The starting design is a 76-residue minibinder with three helices and a strand, which lies along the edge of a strand in its target, a virion structural protein from Erskinevirus.

Target sequence: MFQNCVVSSSELIAFKNRTSQALQEESRLGGKMEDVIDAFQSWPYIATVWCNEGQTRVENGKLRTRNHHYITFVATVEGLADIERIYNAWQSHPLSERIQLTLSRMRFGPNDVEAFGGWTFKLNYRPDPDVIEQMCKHWIAIANFTDSDH

Starting binder: DDFFFDDFDDRFFGNFRFEDEVDVRPVFKFIRKAVAEFRKRAKNSGDASDYEKVEKDVREIVREIFEELFKKKRKK

The predicted pose of the binder on its target:
């Protein structure tokens, strides 16, 4: 069962602080995903809580399978409008048919006591590096968009 | 041979555990309309405690919608 499909303002702040701490402590985020996550940290009603760039690597001279590319957000009530804005921004993109929006049920903490809803934007296939770069550019464009016309 | 580990590239919050997911696209417009209506109520009430009550009400409505979506998924 979901207890927190939408987070409170205080829970959002806690998630933002955890993201900031994780960026300082984890060396594996790297590259363009750090820029994307950092750009979204300024958004007051959503926070990123999980991501995967979807890297490709070479093992034994072969191209190995890549993870799916995704970003998971938590949102306050106000932030639900932001989630829809992100969704709509992807609908104008050439990859729009491959971007899925799901509500992911996740547990947090060592005892799995709290369940919450994460809003996940996920590429539904394993991308090559050019697709990852294209997506990260679009993520940055979305994150830097100013709402000057509403 | 092509099992590659999603957990190698996953970032943030090492204690999160994924349980399940549901596509929310079919209901997202309804959620947005409900949010807009409750924000209008909060704005008209004029104080923070009324906004917190409206926020709590919207969180519960959204929770109920998603619980129903997950129930339907399990039935099929």
């Amino acid at each position: 069962m979901f207890q927190n499909c939408v987070v409170s303002s205080s829970e959002l702040i806690a998630f933002k602080n955890r993201t900031s701490q994780a960026l300082q402590e984890e060396s594996r985020l790297g590259g363009k995903m750090e820029d994307v996550i950092d750009a979204f940290q300024s958004w007051p009603y959503i926070a990123t809580v999980w991501c995967n760039e979807g890297q490709t690597r070479v093992e034994n001279g072969k191209l190995r399978t890549r993870n799916h590319h995704y970003i998971t957000f938590v949102a306050t009530v106000e932030g639900l409008a932001d989630i829809e804005r992100i969704y709509n921004a992807w609908q104008s993109h050439p990859l729009s048919e491959r971007i899925q929006l799901t509500l992911s049920r996740m547990r947090f903490g060592p005892n799995d006591v709290e369940a919450f809803g994460g809003w996940t934007f996920k590429l539904n296939y394993r991308p090559d590096p050019d697709v990852i770069e294209q997506m990260c550019k679009h993520w940055i464009a979305i994150a830097n968009f100013t709402d000057s016309d509403h | 041979d092509d099992f590659f580990f999603d957990d190698f590239d996953d970032r943030f919050f090492g204690n999160f555990r994924f349980e399940d997911e549901v596509d929310v696209r079919p209901v997202f417009k309804f959620i947005r309309k409900a949010v807009a209506e409750f924000r209008k109520r909060a704005k008209n009430s004029g104080d923070a405690s009324d906004y917190e009550k409206v926020e709590k009400d919207v969180r519960e409505i959204v929770r109920e919608i998603f619980e129903e979506l997950f129930k339907k998924k399990r039935k099929k």

Target residues are labelled as such, and all others are the binder's. The binder's strand and the following loop pair with the backbone of target Leu103, Arg105 and Arg107. Helix 1 sits by target Trp50, helix 2 against target Leu80 and Glu84, and helix 3 along the target's N-terminal loop. All structures and outcomes here are computed, with no experimental check. Each mutant is made from and compared with the template, the best design so far.

Asp23 to Gln, Arg59 to Lys and Glu67 to Ile are together predicted to impair binding and are dropped. In helix 3, Lys59 keeps arginine's hydrogen bond to the backbone of target Val6 but loses the one to target Asn4 and the salt bridge to target Glu11. Ile67 leaves target Met1, while Gln23 stays peripheral. Lysine's more limited hydrogen bonding may contribute.

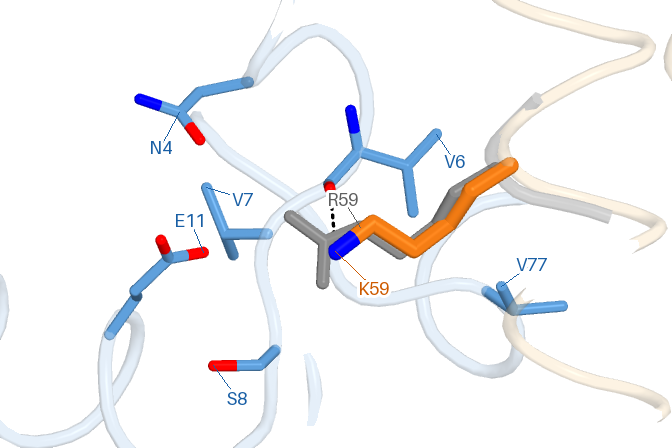
Arg59 to Lys near target Asn4, Val6 and Glu11, with the old side chain gray, the new one orange and target residues blue. Here and below, any dashes link polar atoms that lie close in one sampled model; the text counts only contacts that most of the models share.

Asp2 to Asn is computed to be neutral, so the template stands. Neither side chain engages the target steadily from this loop, although the pose shifts.

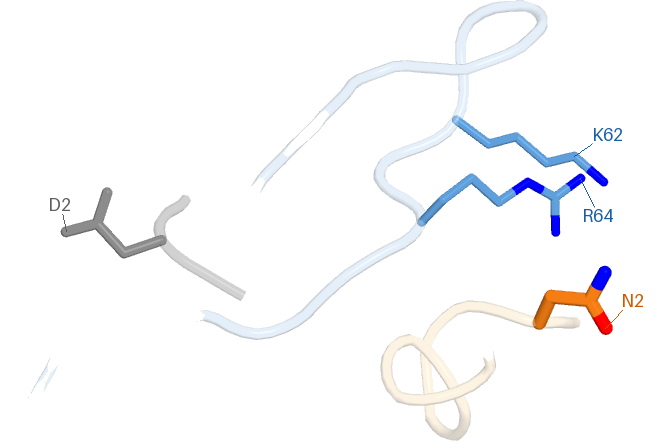
Asp2 to Asn near target Lys62 and Arg64, with the old binder overlaid on the new pose.

With Asp9 to Ile, Asn15 to Leu and Arg63 to Asn, predicted affinity increases, and all three enter the template. In helix 1, Ile9 trades a salt bridge with target Arg28 for nonpolar contact with target Val49 and Trp50. In helix 3, Asn63 hydrogen bonds to the backbone of target Cys5 and Val6, a role suited to a short amide. Leu15 only grazes the target. The individual contributions cannot be separated.

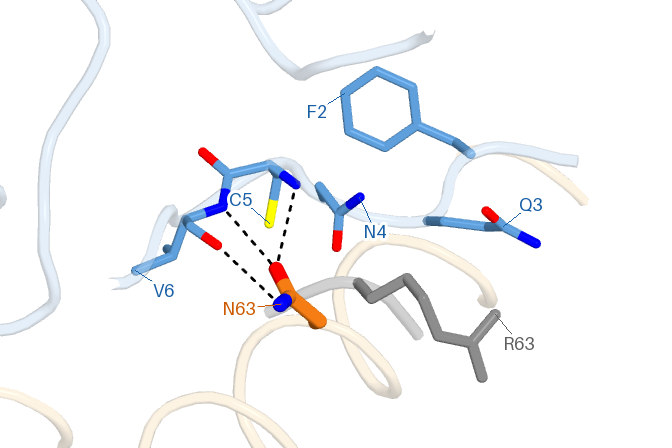
Arg63 to Asn beside the target loop from Phe2 to Val6.

Phe66 to Leu is computed to be favorable and is kept. Both side chains reach from helix 3 to target Cys5, Leu103 and Trp119. Nearby, Asn63 now rests against target Val6 and Phe70 against target Arg105, suggesting that the smaller leucine lets the helix settle while still filling this hydrophobic patch.

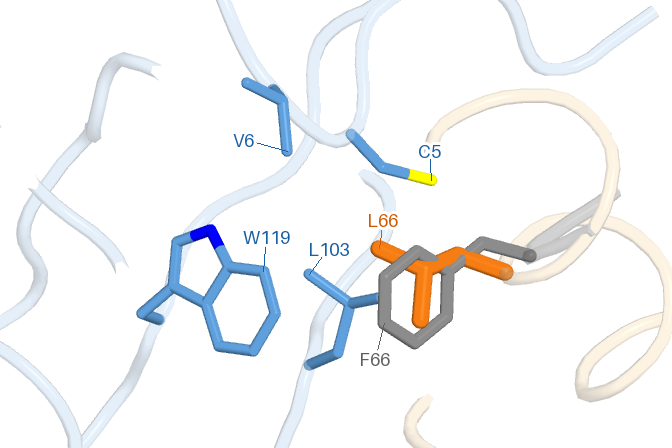
Phe66 to Leu among target Cys5, Leu103 and Trp119.

Asp1 to Met is expected to make little difference and is not adopted. The binder's first residue finds no lasting partner on the target, whether charged or nonpolar.

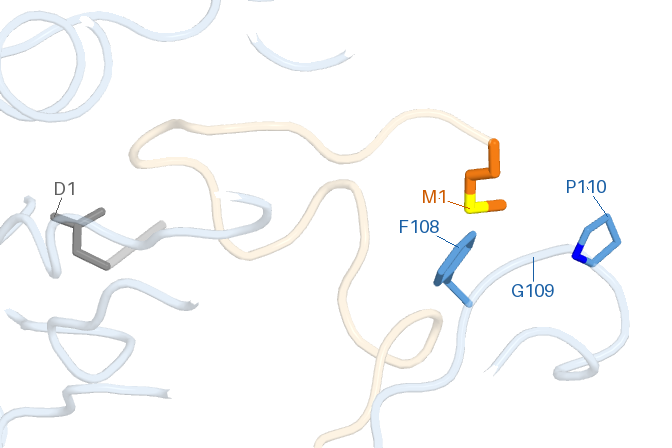
Asp1 to Met near target Phe108, Gly109 and Pro110, with the old binder overlaid on the new pose.

Phe16 to Tyr with Glu67 to Lys leaves predicted affinity about level, and the template stays. On the strand, Tyr16 retains target Phe108 but exchanges neighbors such as target Trp50 and Met106 for target Phe15 and Val49. Lys67 hydrogen bonds to the backbone of target Gln3. Gains and losses may cancel.

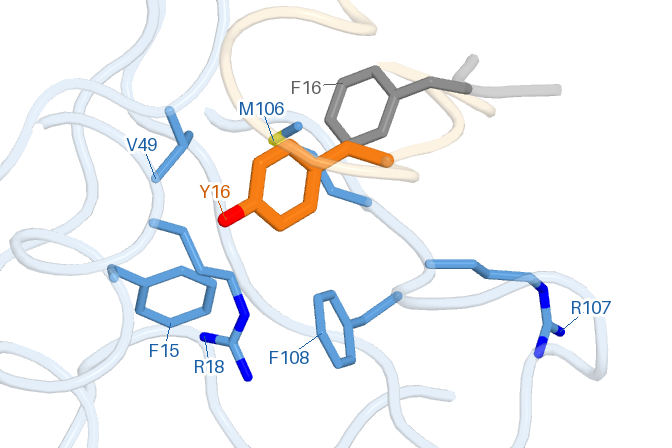
Phe16 to Tyr near target Phe15, Val49 and Phe108, with the old binder overlaid on the new pose.

Phe38 to Tyr plus Leu66 to Phe is expected to hurt and is set aside. In helix 2, Tyr38 holds target Val77 but loses target Glu78. Phe66 has the same partners as leucine, while Asn63 loses its packing against target Asn4. This agrees with the earlier preference for Leu66, though Tyr38 may share the cost.

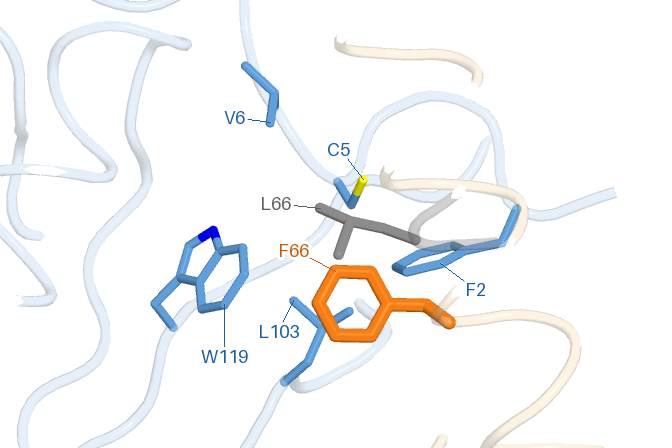
Leu66 to Phe among target Cys5, Leu103 and Trp119.

With Arg17 to Met, Glu19 to Ser and Phe70 to Tyr, predicted affinity decreases, and none is kept. The pose shifts, and positions 17 and 19 lose their salt bridges to target Asp112 and Arg107, along with backbone pairing to target Arg107 and Arg105. Tyr70 leaves the target strand for target Phe2. Disrupted strand pairing is a plausible cause.

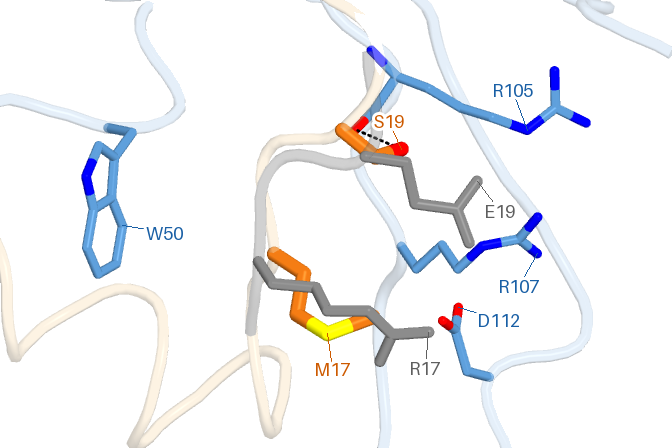
Arg17 to Met and Glu19 to Ser near target Arg105, Arg107 and Asp112.

Phe5 to Ser, Phe28 to Asp and Arg59 to Asn are predicted to impair binding severely and are discarded. This mutant cannot be placed reliably, so only the old contacts offer clues. Phe5 has no stable partner in the template, whereas Phe28 in helix 2 covers target Glu84, Tyr87 and Leu101, and Arg59 lies along target Val6 to Ser8. Asp28 would replace a nonpolar ring with a negative charge beside a glutamate, probably a poor match.

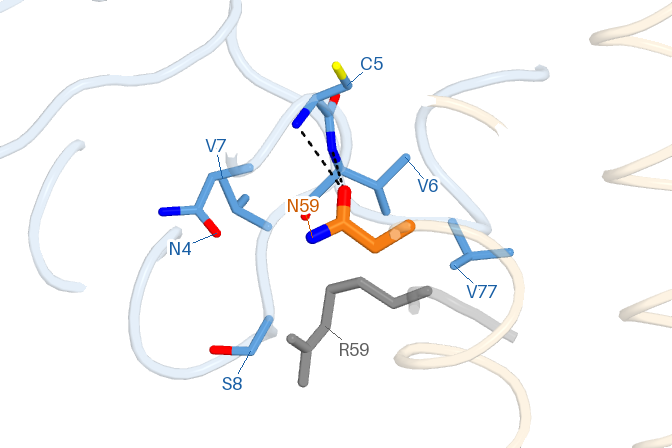
Arg59 to Asn with target Val6, Val7, Ser8 and Val77.

Lys71 to Glu has no appreciable effect on predicted binding, and the template is unchanged. This helix 3 position makes no consistent target contact with either charge, which probably explains its tolerance.

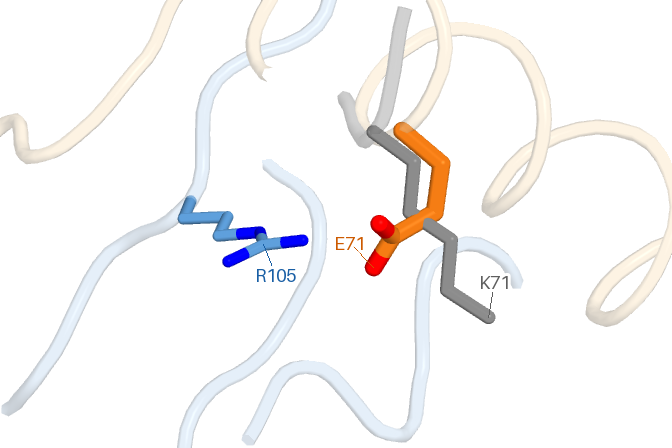
Lys71 to Glu near target Arg105.

Arg32 to Gly with Glu55 to Gln is computed to be strongly unfavorable and is dropped. Gly32 gives up arginine's packing and salt bridge with target Glu84, and glycine's flexibility may also destabilize helix 2. Gln55 makes firmer contact with target Val77, so position 32 is the likelier cause, though it is not tested alone.

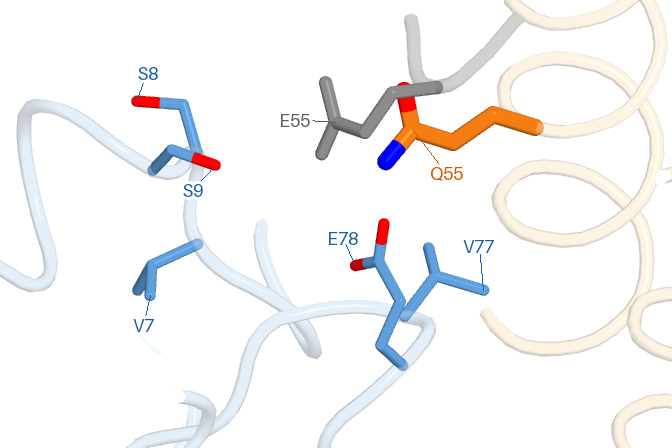
Glu55 to Gln near target Val7, Ser8 and Val77.

Phe28 to Tyr and Asn63 to Lys are expected to hurt greatly, and neither is retained. No dependable bound structure emerges. Lysine may be unable to reproduce the bonds from Asn63 to the backbone of target Gln3, Cys5 and Val6, and the added hydroxyl at 28 may fit poorly by target Tyr87 and Leu101.

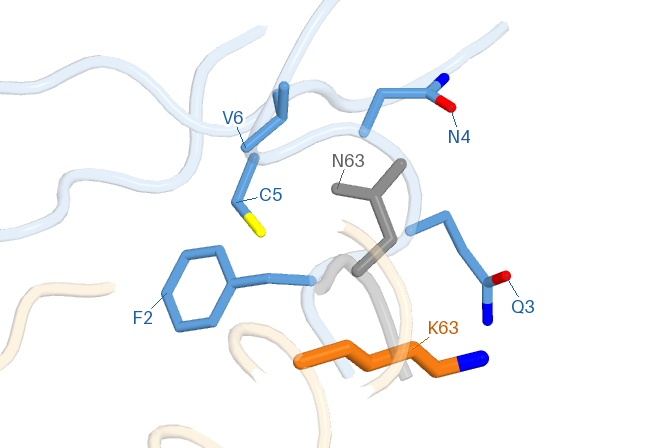
Asn63 to Lys with the target loop from Phe2 to Val6.

Phe18 to Glu with Glu67 to Lys is predicted to improve binding and becomes the template. Position 18 gives up its packing against target Trp50 and Met106, and the strand slides into a new register, meaning a new set of backbone partners. Glu18 now pairs with target Arg105 and Asp20 with target Leu103, while Glu19 forms a salt bridge with target Lys122. Lys67 only brushes the target. The realignment may suit this basic surface, but neither substitution is isolated.

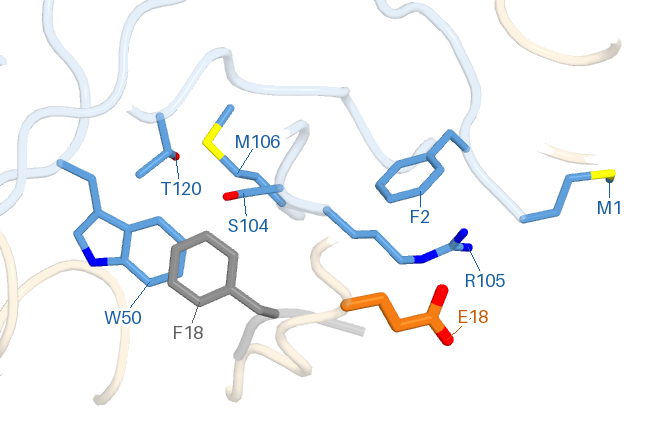
Phe18 to Glu near target Trp50, Arg105 and Met106.

Phe8 to Glu and Asp20 to Val are together expected to help, and both are carried forward. Glu8 in helix 1 makes only glancing contact with target Asn67. Val20 keeps the backbone bond to target Leu103, and as the pose shifts, Gly14 and Phe16 pair with target Gly109 and Arg107. Valine's branched side chain favors strands and may support this longer pairing.

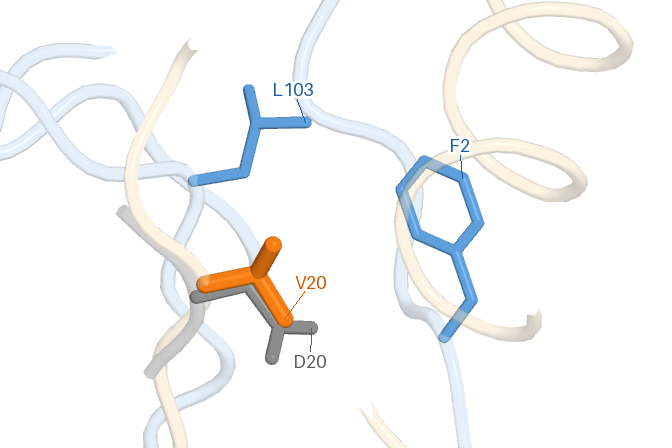
Asp20 to Val near target Phe2 and Leu103.

With Phe5 to Thr and Leu66 to Tyr, predicted affinity decreases sharply, so the template stands. Loop position 5 has little contact to lose. Tyr66 meets target Cys5 in place of target Phe2, Leu103 and Trp119, and Glu19 loses its hydrogen bond to target Thr102. A bulky ring with a polar tip probably fits leucine's site badly.

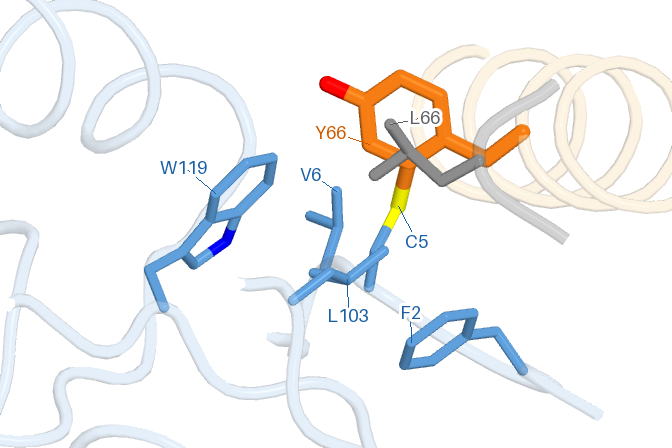
Leu66 to Tyr among target Phe2, Cys5, Leu103 and Trp119.

Arg17 to Met alone is computed to be neutral and is not adopted. Methionine lies against target Tyr70, Ser104 and Met106 just as arginine does, suggesting that a long side chain suffices in this register. Removing the positive charge near target Lys122 brings no net predicted gain, perhaps because Asp10 and Phe13 lose contacts.

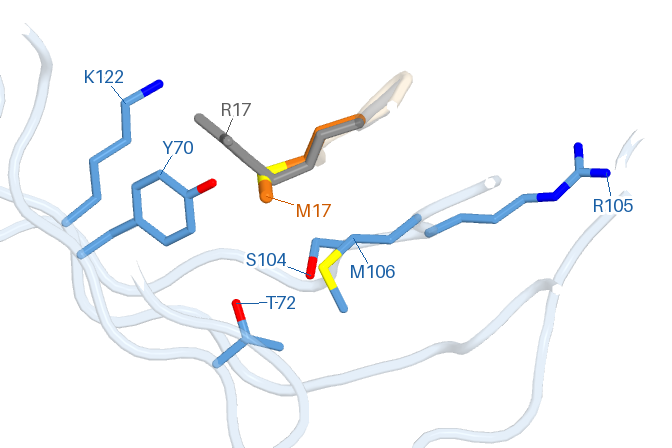
Arg17 to Met near target Tyr70, Met106 and Lys122.

Asp1 to Leu with Leu66 to Val is computed to be unfavorable and is left out. Leu1 picks up target Ala22, but Val66 loses target Phe2 and Trp119 while contacting target Cys5 and Leu103. Valine may be too short to span the patch, and it is less suited to a helix.

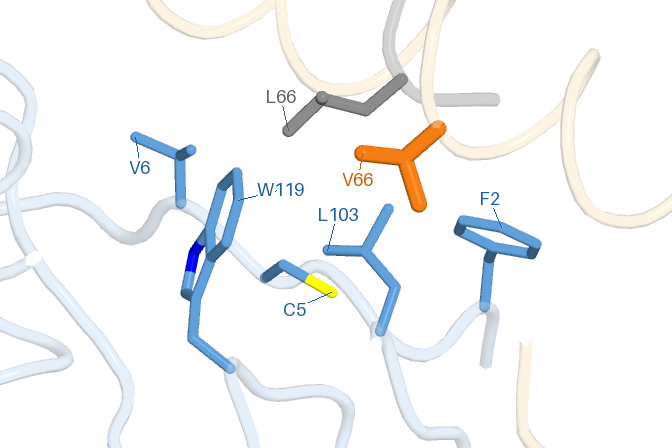
Leu66 to Val among target Phe2, Cys5, Leu103 and Trp119.

Phe16 to Tyr, Val24 to Leu and Val35 to Ile are predicted to impair binding greatly, and all are dropped. In helix 2, Leu24 moves from target Tyr87 to target Leu101, Leu103 and Trp119, and Ile35 meets target Leu80 and Ala81. Tyr16 stays paired with target Arg107, but the pose shifts, and Gly14 and Glu19 lose hydrogen bonds. The added bulk may displace the strand.

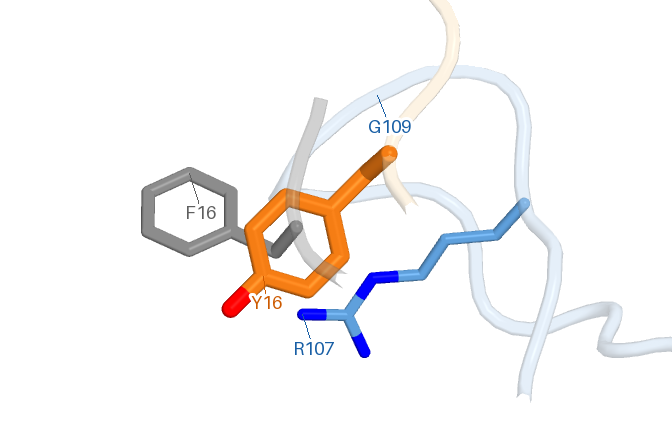
Phe16 to Tyr near target Arg107 and Gly109, with the old binder overlaid on the new pose.

Asp7 to Glu with Lys67 to Arg leaves predicted affinity essentially unchanged, and neither is kept. Loop position 7 loses target Asn67 and a salt bridge with target Arg126. Possibly in compensation, Asp6 engages target Asn67 and His68, and Arg67 hydrogen bonds to target Asn4.

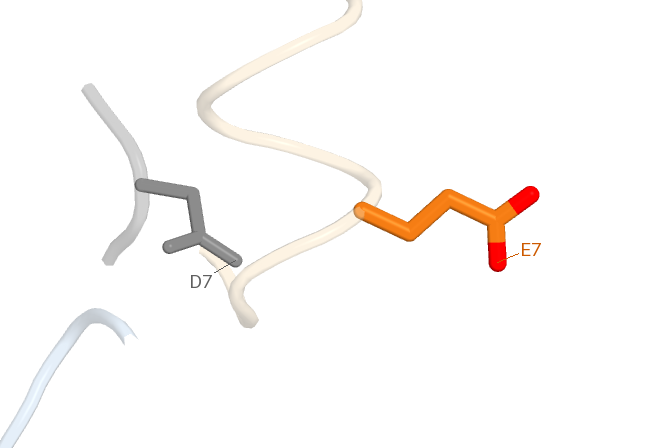
Asp7 to Glu, with the old binder overlaid on the new pose and no target residue near enough to draw.

The best design overall carries Phe8 to Glu, Asp9 to Ile, Asn15 to Leu, Phe18 to Glu, Asp20 to Val, Arg63 to Asn, Phe66 to Leu and Glu67 to Lys. It is computed to be far more favorable than the start, and its interface is predicted with confidence.

Final binder: DDFFFDDEIDRFFGLFREEVEVDVRPVFKFIRKAVAEFRKRAKNSGDASDYEKVEKDVREIVNEILKELFKKKRKK

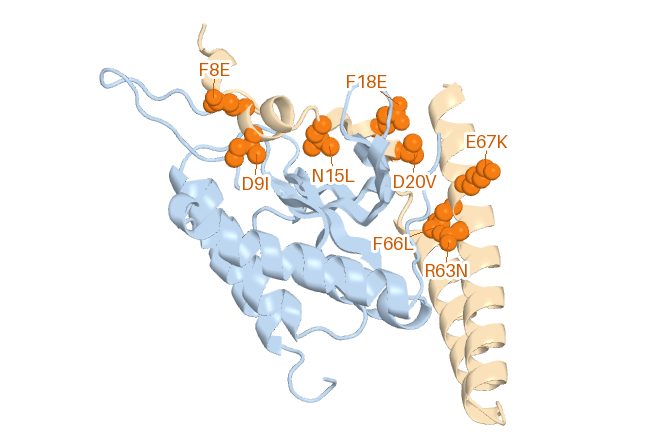
The final complex, with the target pale blue, the binder pale orange and side chains that differ from the start as orange spheres.

The predictions favor a binder whose backbone, from Gly14 to Val22, pairs along the target from Gly109 to Leu101. Acidic side chains suit this edge, with Glu18 facing target Arg105 and Arg107, and Glu19 facing target Lys122. A strand-forming valine fits at 20, and either arginine or methionine at 17. Nonpolar Phe13 and Leu15 cover target Trp50 and Phe108.

On helix 3, the best-supported preference is a medium-sized aliphatic residue, leucine, at 66 against target Phe2, Leu103 and Trp119. The favored designs also have a short amide at 63 to bond to the target's loop backbone, with Arg59 alongside. On helix 2 they keep the ring of Phe28 over target Tyr87 and Leu101, and basic Arg32 and Arg39 opposite target Glu84 and Glu78.

The predictions argue against aromatic residues or valine at 66, lysine at 63, glycine at 32, polar groups at 28, shortening Arg59, and enlarging 16, 24 and 35 together. Most of these warnings come from combined substitutions, so they are less certain for any one position.